Minibinder design against Bacillota CheD

Target, the probable chemoreceptor glutamine deamidase CheD: MTSIETTVVKVGIADLKIIQFPQLIRTSGLGSCVGTVIYDDKKEIAGLSHVLLPYSQQGKQANTNPYKYADTAISYLYNELLKRGANQSSLKAKLAGGAQMFQLRTGSDLMRIGPRNVESVELALAEFGIPIVSKDVGGNLGRTIEFDPRSKLLAVRKINQEVIMI

Starting binder, 90 residues: SKKELREKLLMLLLERLQKIGYKFAEEMEEDEPAELFEDEDEVKVRDKNGVYDAEDYKKYLEEKGYEELKKELEEYIEDVKKIKEIVEKL

A model of the two together, with the target as the first chain:
């Protein structure tokens, strides 16, 4: 009897990776960061991006790591999926993260980076015509997420809560 | 400008918090994760048992053998103090 061994590919902060069945893909430590899965609804291929900041131009270092920023990371992930055989019309997205983890007395709106990351990811996905099927964003708790490209389910774990499937 | 410098320094703190938070999640994956946050200018840690001042949590990390995480937390606390002092003077 032959069995297929499942491997979990881990995506670190400011990084992105693409997997195919039988791989699963996971990222941890989503505080104010946003984890974005883009997957082909008809095929068993998906990618996961772990972005820290909403816009590359606000960093003033345009040629730094593009996976760090929502506006550039989503573009790279989209194009890489197409190069690997995903069909544009079948792409769907799921997101998690964007919690408010950081507050200073200075009170700058700049410090609401979680919601701003979510907004930037949503805008970038809309630019490529990729519908968002589900999301678990905001609040004040961090998240670990794992995506199965066969079931299309995203597992979301938060401190002291049952894992939910979205 | 002073506004631009202030924003850069605050973004550095934010980026540091996100990176150390990721490291906590990665290093403590087998236990329920602990996570860092700031509340009213104080660095705090949250886990399944509650919320702690970061200074108290350093002792727990030492007792559990998470020396690298303890060092990262110490450096973050010190960086927060330094950057806050600079920002307040801008």
């Amino acid at each position: 009897m032959t069995s297929i061994e499942t491997t979990v590919v881990k995506v670190g902060i400011a990084d992105l990776k693409i997997i195919q069945f039988p791989q699963l893909i996971r990222t941890s430590g989503l505080g104010s960061c946003v984890g974005t899965v883009i997957y082909d609804d008809k095929k068993e291929i998906a990618g996961l991006s772990h972005v820290l900041l909403p816009y590359s131009q606000q960093g003033k270092q345009a040629n730094t790591n593009p996976y760090k920023y929502a506006d550039t990371a989503i573009s790279y992930l989209y194009n890489e999926l197409l190069k690997r055989g995903a069909n544009q019309s079948s792409l769907k997205a799921k997101l998690a993260g964007g919690a408010q983890m950081f507050q200073l007395r200075t009170g700058s709106d700049l410090m609401r980076i979680g919601p701003r990351n979510v907004e930037s990811v949503e805008l970038a996905l809309a630019e490529f015509g990729i519908p968002i099927v589900s999301k678990d964003v905001g609040g004040n708790l961090g998240r670990t997420i794992e995506f199965d490209p066969r079931s299309k389910l995203l597992a979301v774990r938060k401190i002291n809560q049952e894992v939910i499937m979205i | 400008s002073k506004k631009e410098l202030r924003e850069k320094l605050l973004m550095l703190l934010l980026e540091r918090l996100q990176k150390i938070g990721y490291k906590f999640a990665e290093e403590m994956e087998e236990d329920e994760p602990a996570e860092l946050f700031e509340d009213e200018d104080e660095v705090k840690v949250r886990d399944k048992n509650g919320v702690y001042d970061a200074e108290d949590y350093k002792k727990y990390l030492e007792e559990k053998g998470y020396e690298e995480l303890k060092k990262e937390l110490e450096e973050y606390i010190e960086d927060v103090k330094k950057i806050k002092e600079i920002v307040e003077k801008l």

The site was made largely of target loops. In the starting model, the binder's first helix ran from a hydrophobic patch (target Phe102, Leu104, Met111 and Ile113) past target Leu52 to target Gly12, Ile13 and Ser28. The binder's first strand lay beside target Met101, and its second reached target Asn140 and Leu141.

All structures were computed, and so was every verdict on whether an edit strengthened, weakened or maintained binding. Each edit was made to the best binder so far, called the reference, and compared with it.

Trial 1, Gln18Thr, left predicted affinity about the same, and the starting design remained the reference. In the first helix, Gln18 had touched target Ser32, Cys33 and Leu52 and hydrogen-bonded to the Leu52 backbone. The shorter threonine lost that bond and Ser32 but met target Ile13, while binder Glu32 gained a hydrogen bond to the target Asn160 backbone. Gains and losses may have balanced.

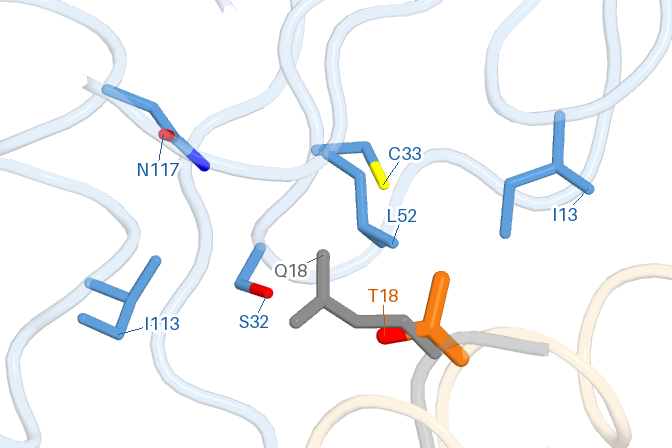
Gln18Thr near target Ile13, Ser32, Cys33 and Leu52, with the old side chain gray, the new one orange and target residues blue. These views use one predicted model apiece and draw its polar contacts as dashes; the text counts only contacts that most of the models share.

Trial 2 tested Arg46Phe, and the predicted effect was strongly negative. From the second strand, Arg46 had hydrogen-bonded to the backbone of target Asn140 and rested against Leu141. A phenyl ring cannot make that bond, which may partly explain why the variant could not be placed reliably on the target.

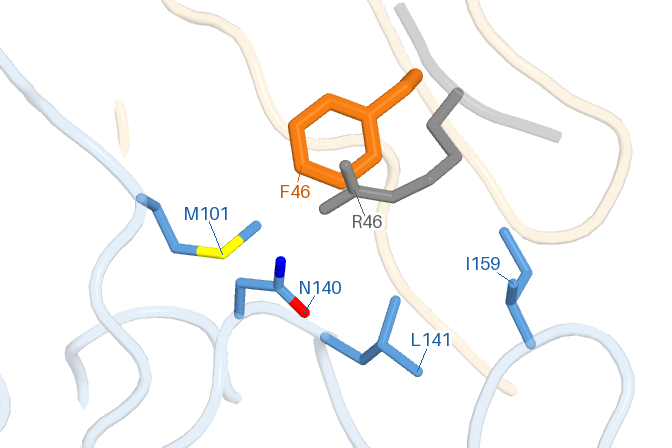
Arg46Phe laid onto the earlier design's pose, with target Met101, Asn140, Leu141 and Ile159.

With Leu36Asn in trial 3, predicted affinity was far lower, and no dependable binding arrangement emerged. Leu36, in the first strand, had only grazed target Met101, so its target contacts do not explain the loss. The leucine may instead have supported the binder's own fold in a way that polar asparagine could not.

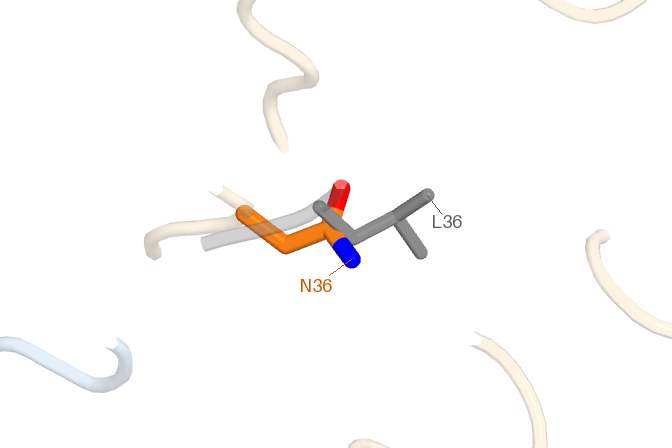
Leu36Asn, with no target residue close enough to be drawn.

In trial 4, Glu15Phe had a negative predicted effect. Glu15, in the first helix, had touched target Leu52 and formed a salt bridge with target Lys68. Phenylalanine lay against target Leu52 and Leu53 but lost the lysine, suggesting that the hydrophobic contact did not repay the missing charge pair.

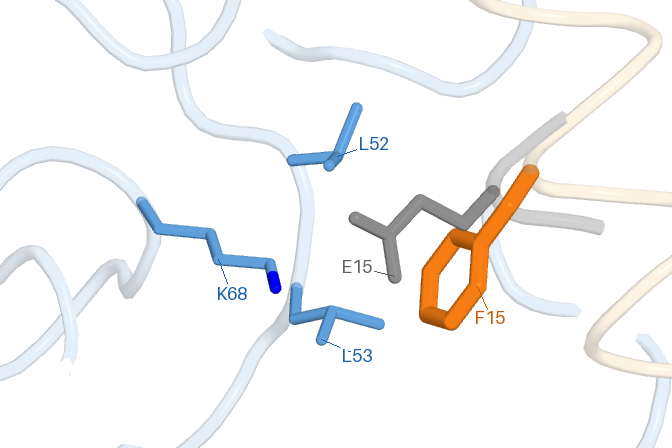
Glu15Phe with target Leu52, Leu53 and Lys68.

Tyr22His, in trial 5, made little difference to predicted affinity and was not kept. Further along the same helix, Tyr22 had covered target Gly12, Ile13, Ser28 and His50, of which the smaller histidine retained only Gly12. Either the other contacts mattered little, or a new hydrogen bond from binder Glu32 to the target Asn160 backbone compensated.

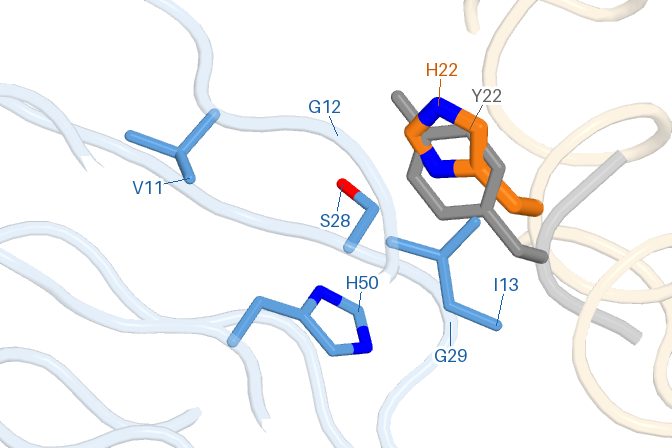
Tyr22His with target Gly12, Ile13, Ser28 and His50.

Trial 6 introduced Glu29Asp. Predicted affinity was higher, and this variant became the reference. The edit shortened an acidic loop side chain, and neither version made lasting contact with the target in this comparison. Elsewhere, binder Glu38 reached target Leu104, while binder Glu15 left target Leu52 and binder Lys48 lost its hydrogen bond to target Asn160. These shifts do not clearly explain the gain.

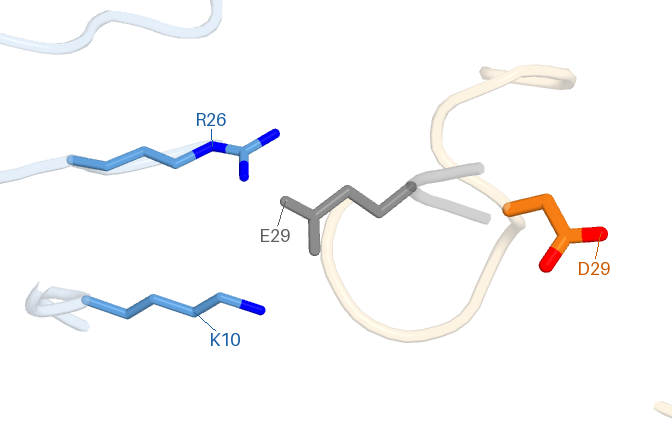
Glu29Asp with target Lys10 and Arg26.

After Leu10Gln in trial 7, predicted affinity was essentially unchanged, so the reference stayed. Leu10, early in the first helix, had leaned on target Met111. Glutamine kept that contact, touched target Leu104 and hydrogen-bonded to target Thr106. The position appeared to lie at the rim of the hydrophobic patch, where an amide can find a polar partner.

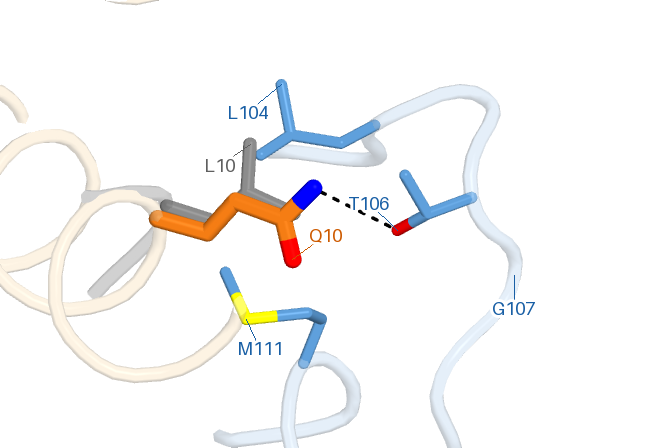
Leu10Gln with target Leu104, Thr106 and Met111.

The predicted effect of Tyr22Phe in trial 8 was neutral, and it was not adopted. In the current reference, Tyr22 touched target Gly12 and Ile13, and phenylalanine reached these along with target Ser28 and His50. The tyrosine hydroxyl seemed dispensable, and the broader contact brought no evident benefit.

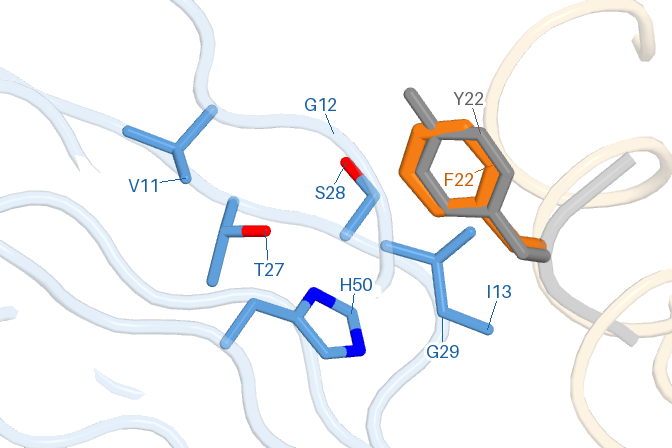
Tyr22Phe with target Gly12, Ile13, Ser28 and His50.

Trial 9, Ala25Gln, gave lower predicted affinity. Ala25, late in the first helix, had sat against target Ser28. Glutamine did too, and added a hydrogen bond to target Thr144, but binder Leu14 lost target Met111 and binder Glu38 lost target Leu104. The larger side chain may have eased the binder away from the hydrophobic patch, at a cost the new bond did not cover.

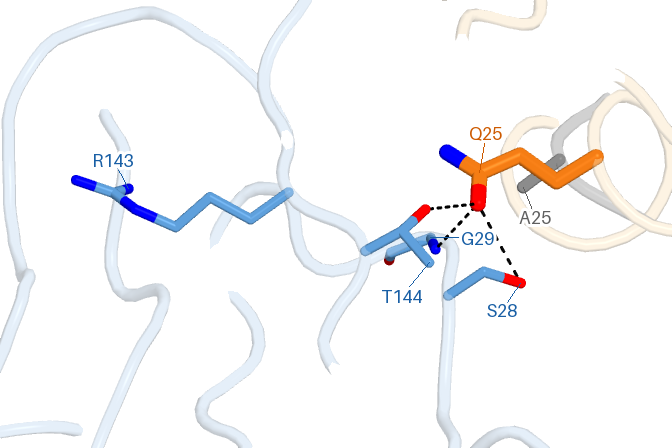
Ala25Gln with target Ser28, Gly29, Arg143 and Thr144.

For Arg46Lys in trial 10, the predicted effect was negative. Lysine preserved the charge but gave up the hydrogen bond to target Asn140 and the contact with Leu141, touching target Ile159 instead. Binder Leu14 also lost target Met111. Together with the phenylalanine result, this suggested that arginine's reach and hydrogen-bonding guanidinium group mattered beyond charge or bulk alone.

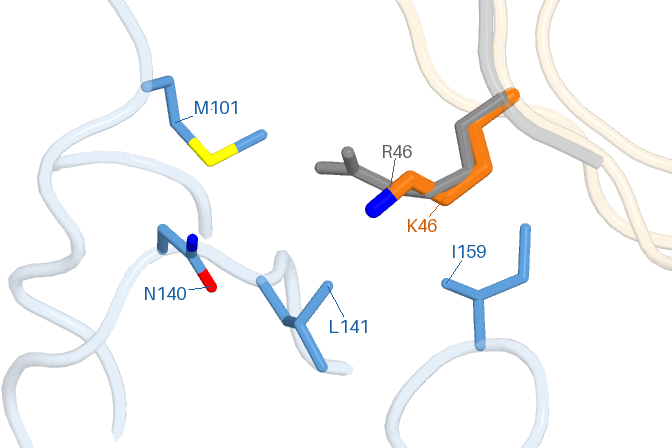
Arg46Lys with target Met101, Asn140, Leu141 and Ile159.

Trial 11 was Tyr22Arg, for which predicted affinity was lower. Arginine only brushed target Gly12 and Ile13, where tyrosine had rested, and the binder shifted. Binder Glu30 and Asp31 gained salt bridges to target Lys10 and Arg26, respectively, but the first helix lost contacts with target Met111 and Ser28 and its hydrogen bond to Leu52. Since histidine and phenylalanine were tolerated, this spot probably suited a flat ring better than a long, charged chain.

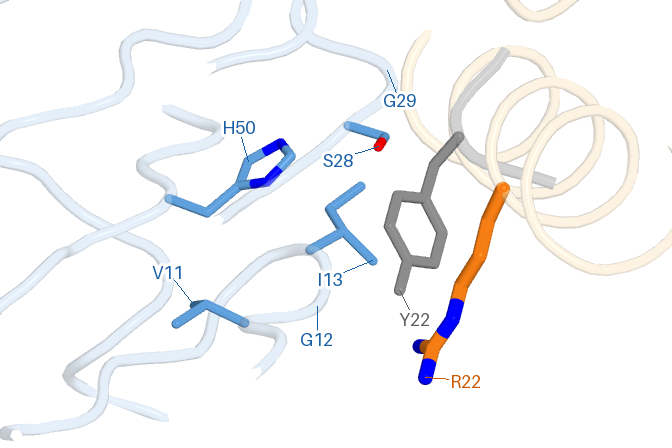
Tyr22Arg with target Gly12, Ile13, Ser28 and His50.

In trial 12, Glu68Ala had no appreciable predicted effect and was set aside. This position in the binder's third helix did not engage the target with either side chain, which fits the result. Elsewhere, binder Glu38 traded its contact with target Leu104 for a hydrogen bond to the target Gln103 backbone.

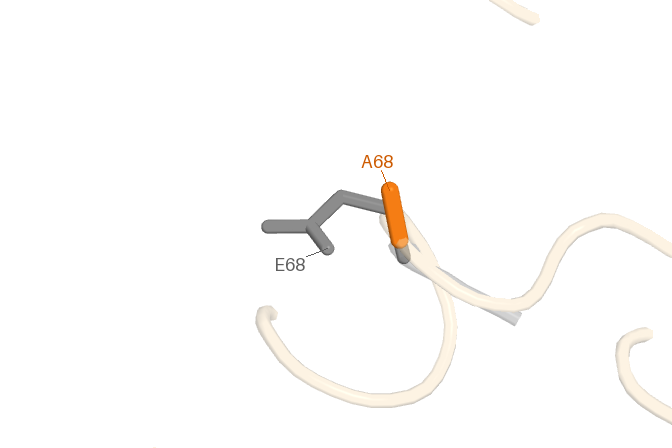
Glu68Ala, with no target residue near enough to be drawn.

With Glu38Val in trial 13, predicted affinity was far higher, and the edit joined Glu29Asp in a new reference. Glu38, in the first strand, had paired backbone to backbone with target Met101 and touched Phe102 and Leu104. Valine gave up Leu104, kept the rest and extended the backbone pairing to target Gln103, which binder Glu40 now bonded to in the same way. Beta-branched valine favors strand geometry, so it plausibly steadied this pairing, while also removing a charge from beside the Phe102 ring.

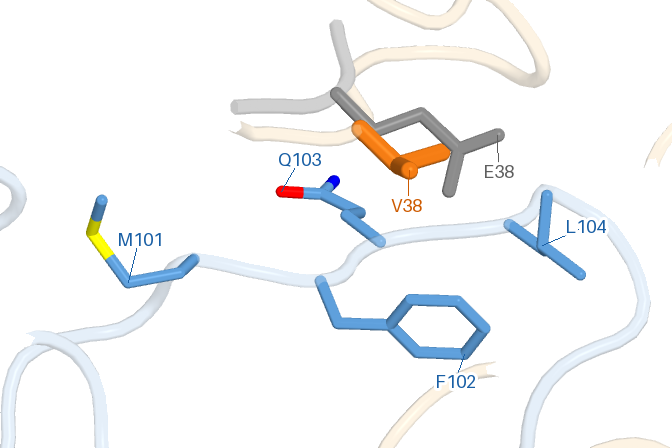
Glu38Val with target Met101, Phe102, Gln103 and Leu104.

Phe37Asn, in trial 14, left predicted affinity much as it was and was not kept. Both side chains touched target Met101 from the first strand, so the aromatic ring did not appear necessary. This contrasted with neighboring position 36, where the binder had tolerated asparagine poorly.

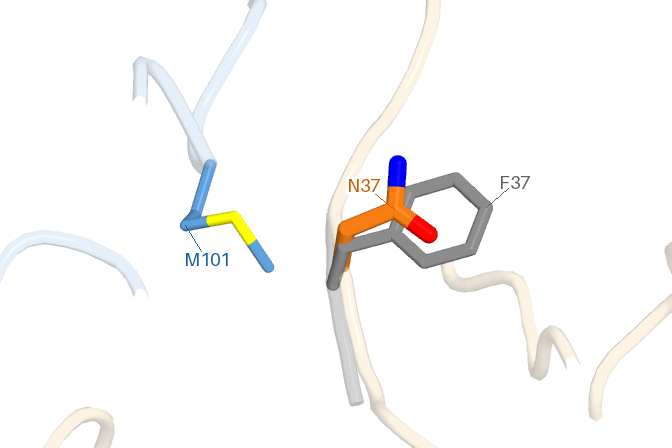
Phe37Asn with target Met101.

Trial 15 tested Lys84Ile, with a roughly neutral predicted effect and no change of reference. Lys84, in the third helix, had no persistent target partner in the reference. Isoleucine reached target Leu104, and binder Gln18 gained a hydrogen bond to the target Cys33 backbone. The added hydrophobic contact was perhaps too peripheral to matter.

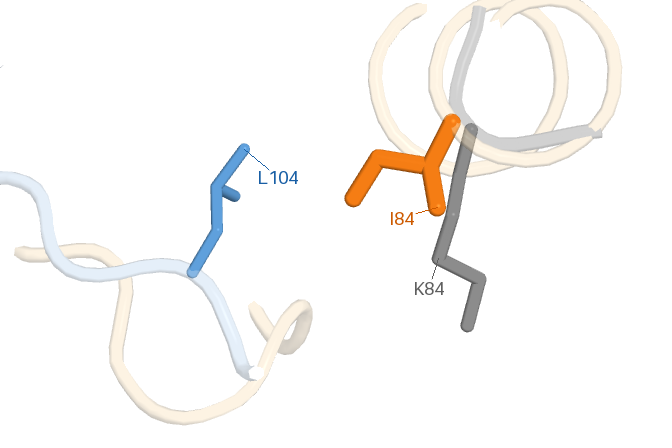
Lys84Ile with target Leu104.

In trial 16, Glu88Ala gave similar predicted affinity and was not carried forward. Near the end of the third helix, Glu88 had only skimmed target Thr106, so little was lost when alanine fell short of it. New contacts from binder Gln18 to target Ser32 and from binder Glu40 to target Arg105 brought no clear advantage.

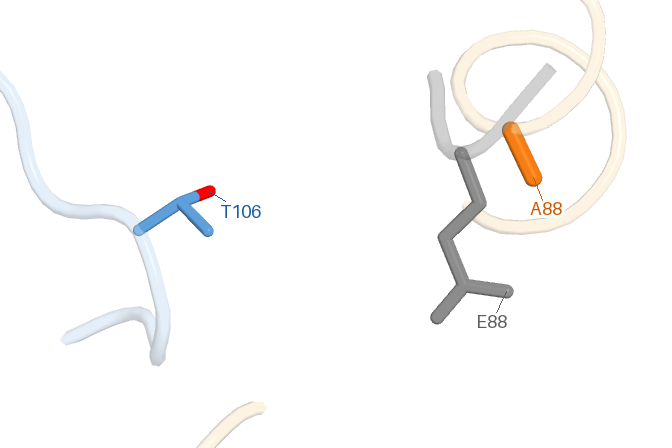
Glu88Ala with target Thr106.

The best design overall was Glu29Asp + Glu38Val, with far higher predicted affinity than the start and a confidently modelled interface. In its final model, binder Asp29 formed a salt bridge with target Lys10. That offers a possible reason for the gain in trial 6, although the bridge was not evident in that comparison.

Final sequence: SKKELREKLLMLLLERLQKIGYKFAEEMDEDEPAELFVDEDEVKVRDKNGVYDAEDYKKYLEEKGYEELKKELEEYIEDVKKIKEIVEKL

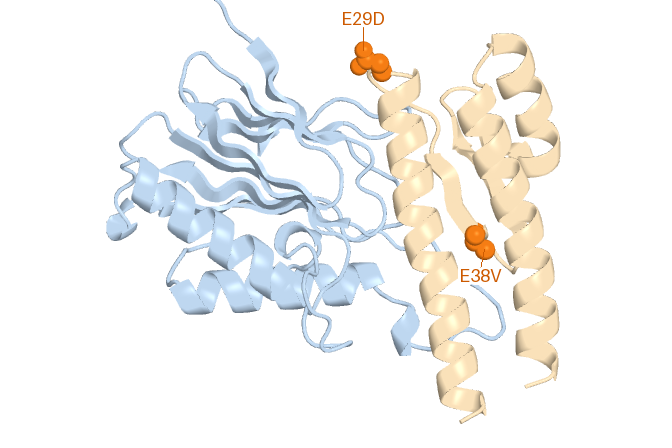
The whole final complex, with the target pale blue, the binder pale orange and side chains that differ from the start as orange spheres.

The predictions favored a binder that pairs its strand backbone with target Met101 and Gln103, with valine at binder position 38 beside target Phe102. Binder Leu13, Leu14, Leu17 and Met11 covered the adjoining hydrophobic patch, though they were never edited. Around this core, the predictions favored arginine at binder position 46 for the target Asn140 backbone, glutamate at 15 for target Lys68, an aromatic ring at 22 over target Gly12, small alanine at 25 against target Ser28, aspartate at 29 and leucine at 36. Binder positions 10, 18, 37, 68, 84 and 88 tolerated the substitutions tried. The changes to avoid, by these predictions, were making Leu36 polar, replacing Arg46 even with lysine, trading the Glu15 salt bridge for hydrophobic contact, enlarging Ala25 and putting arginine at 22.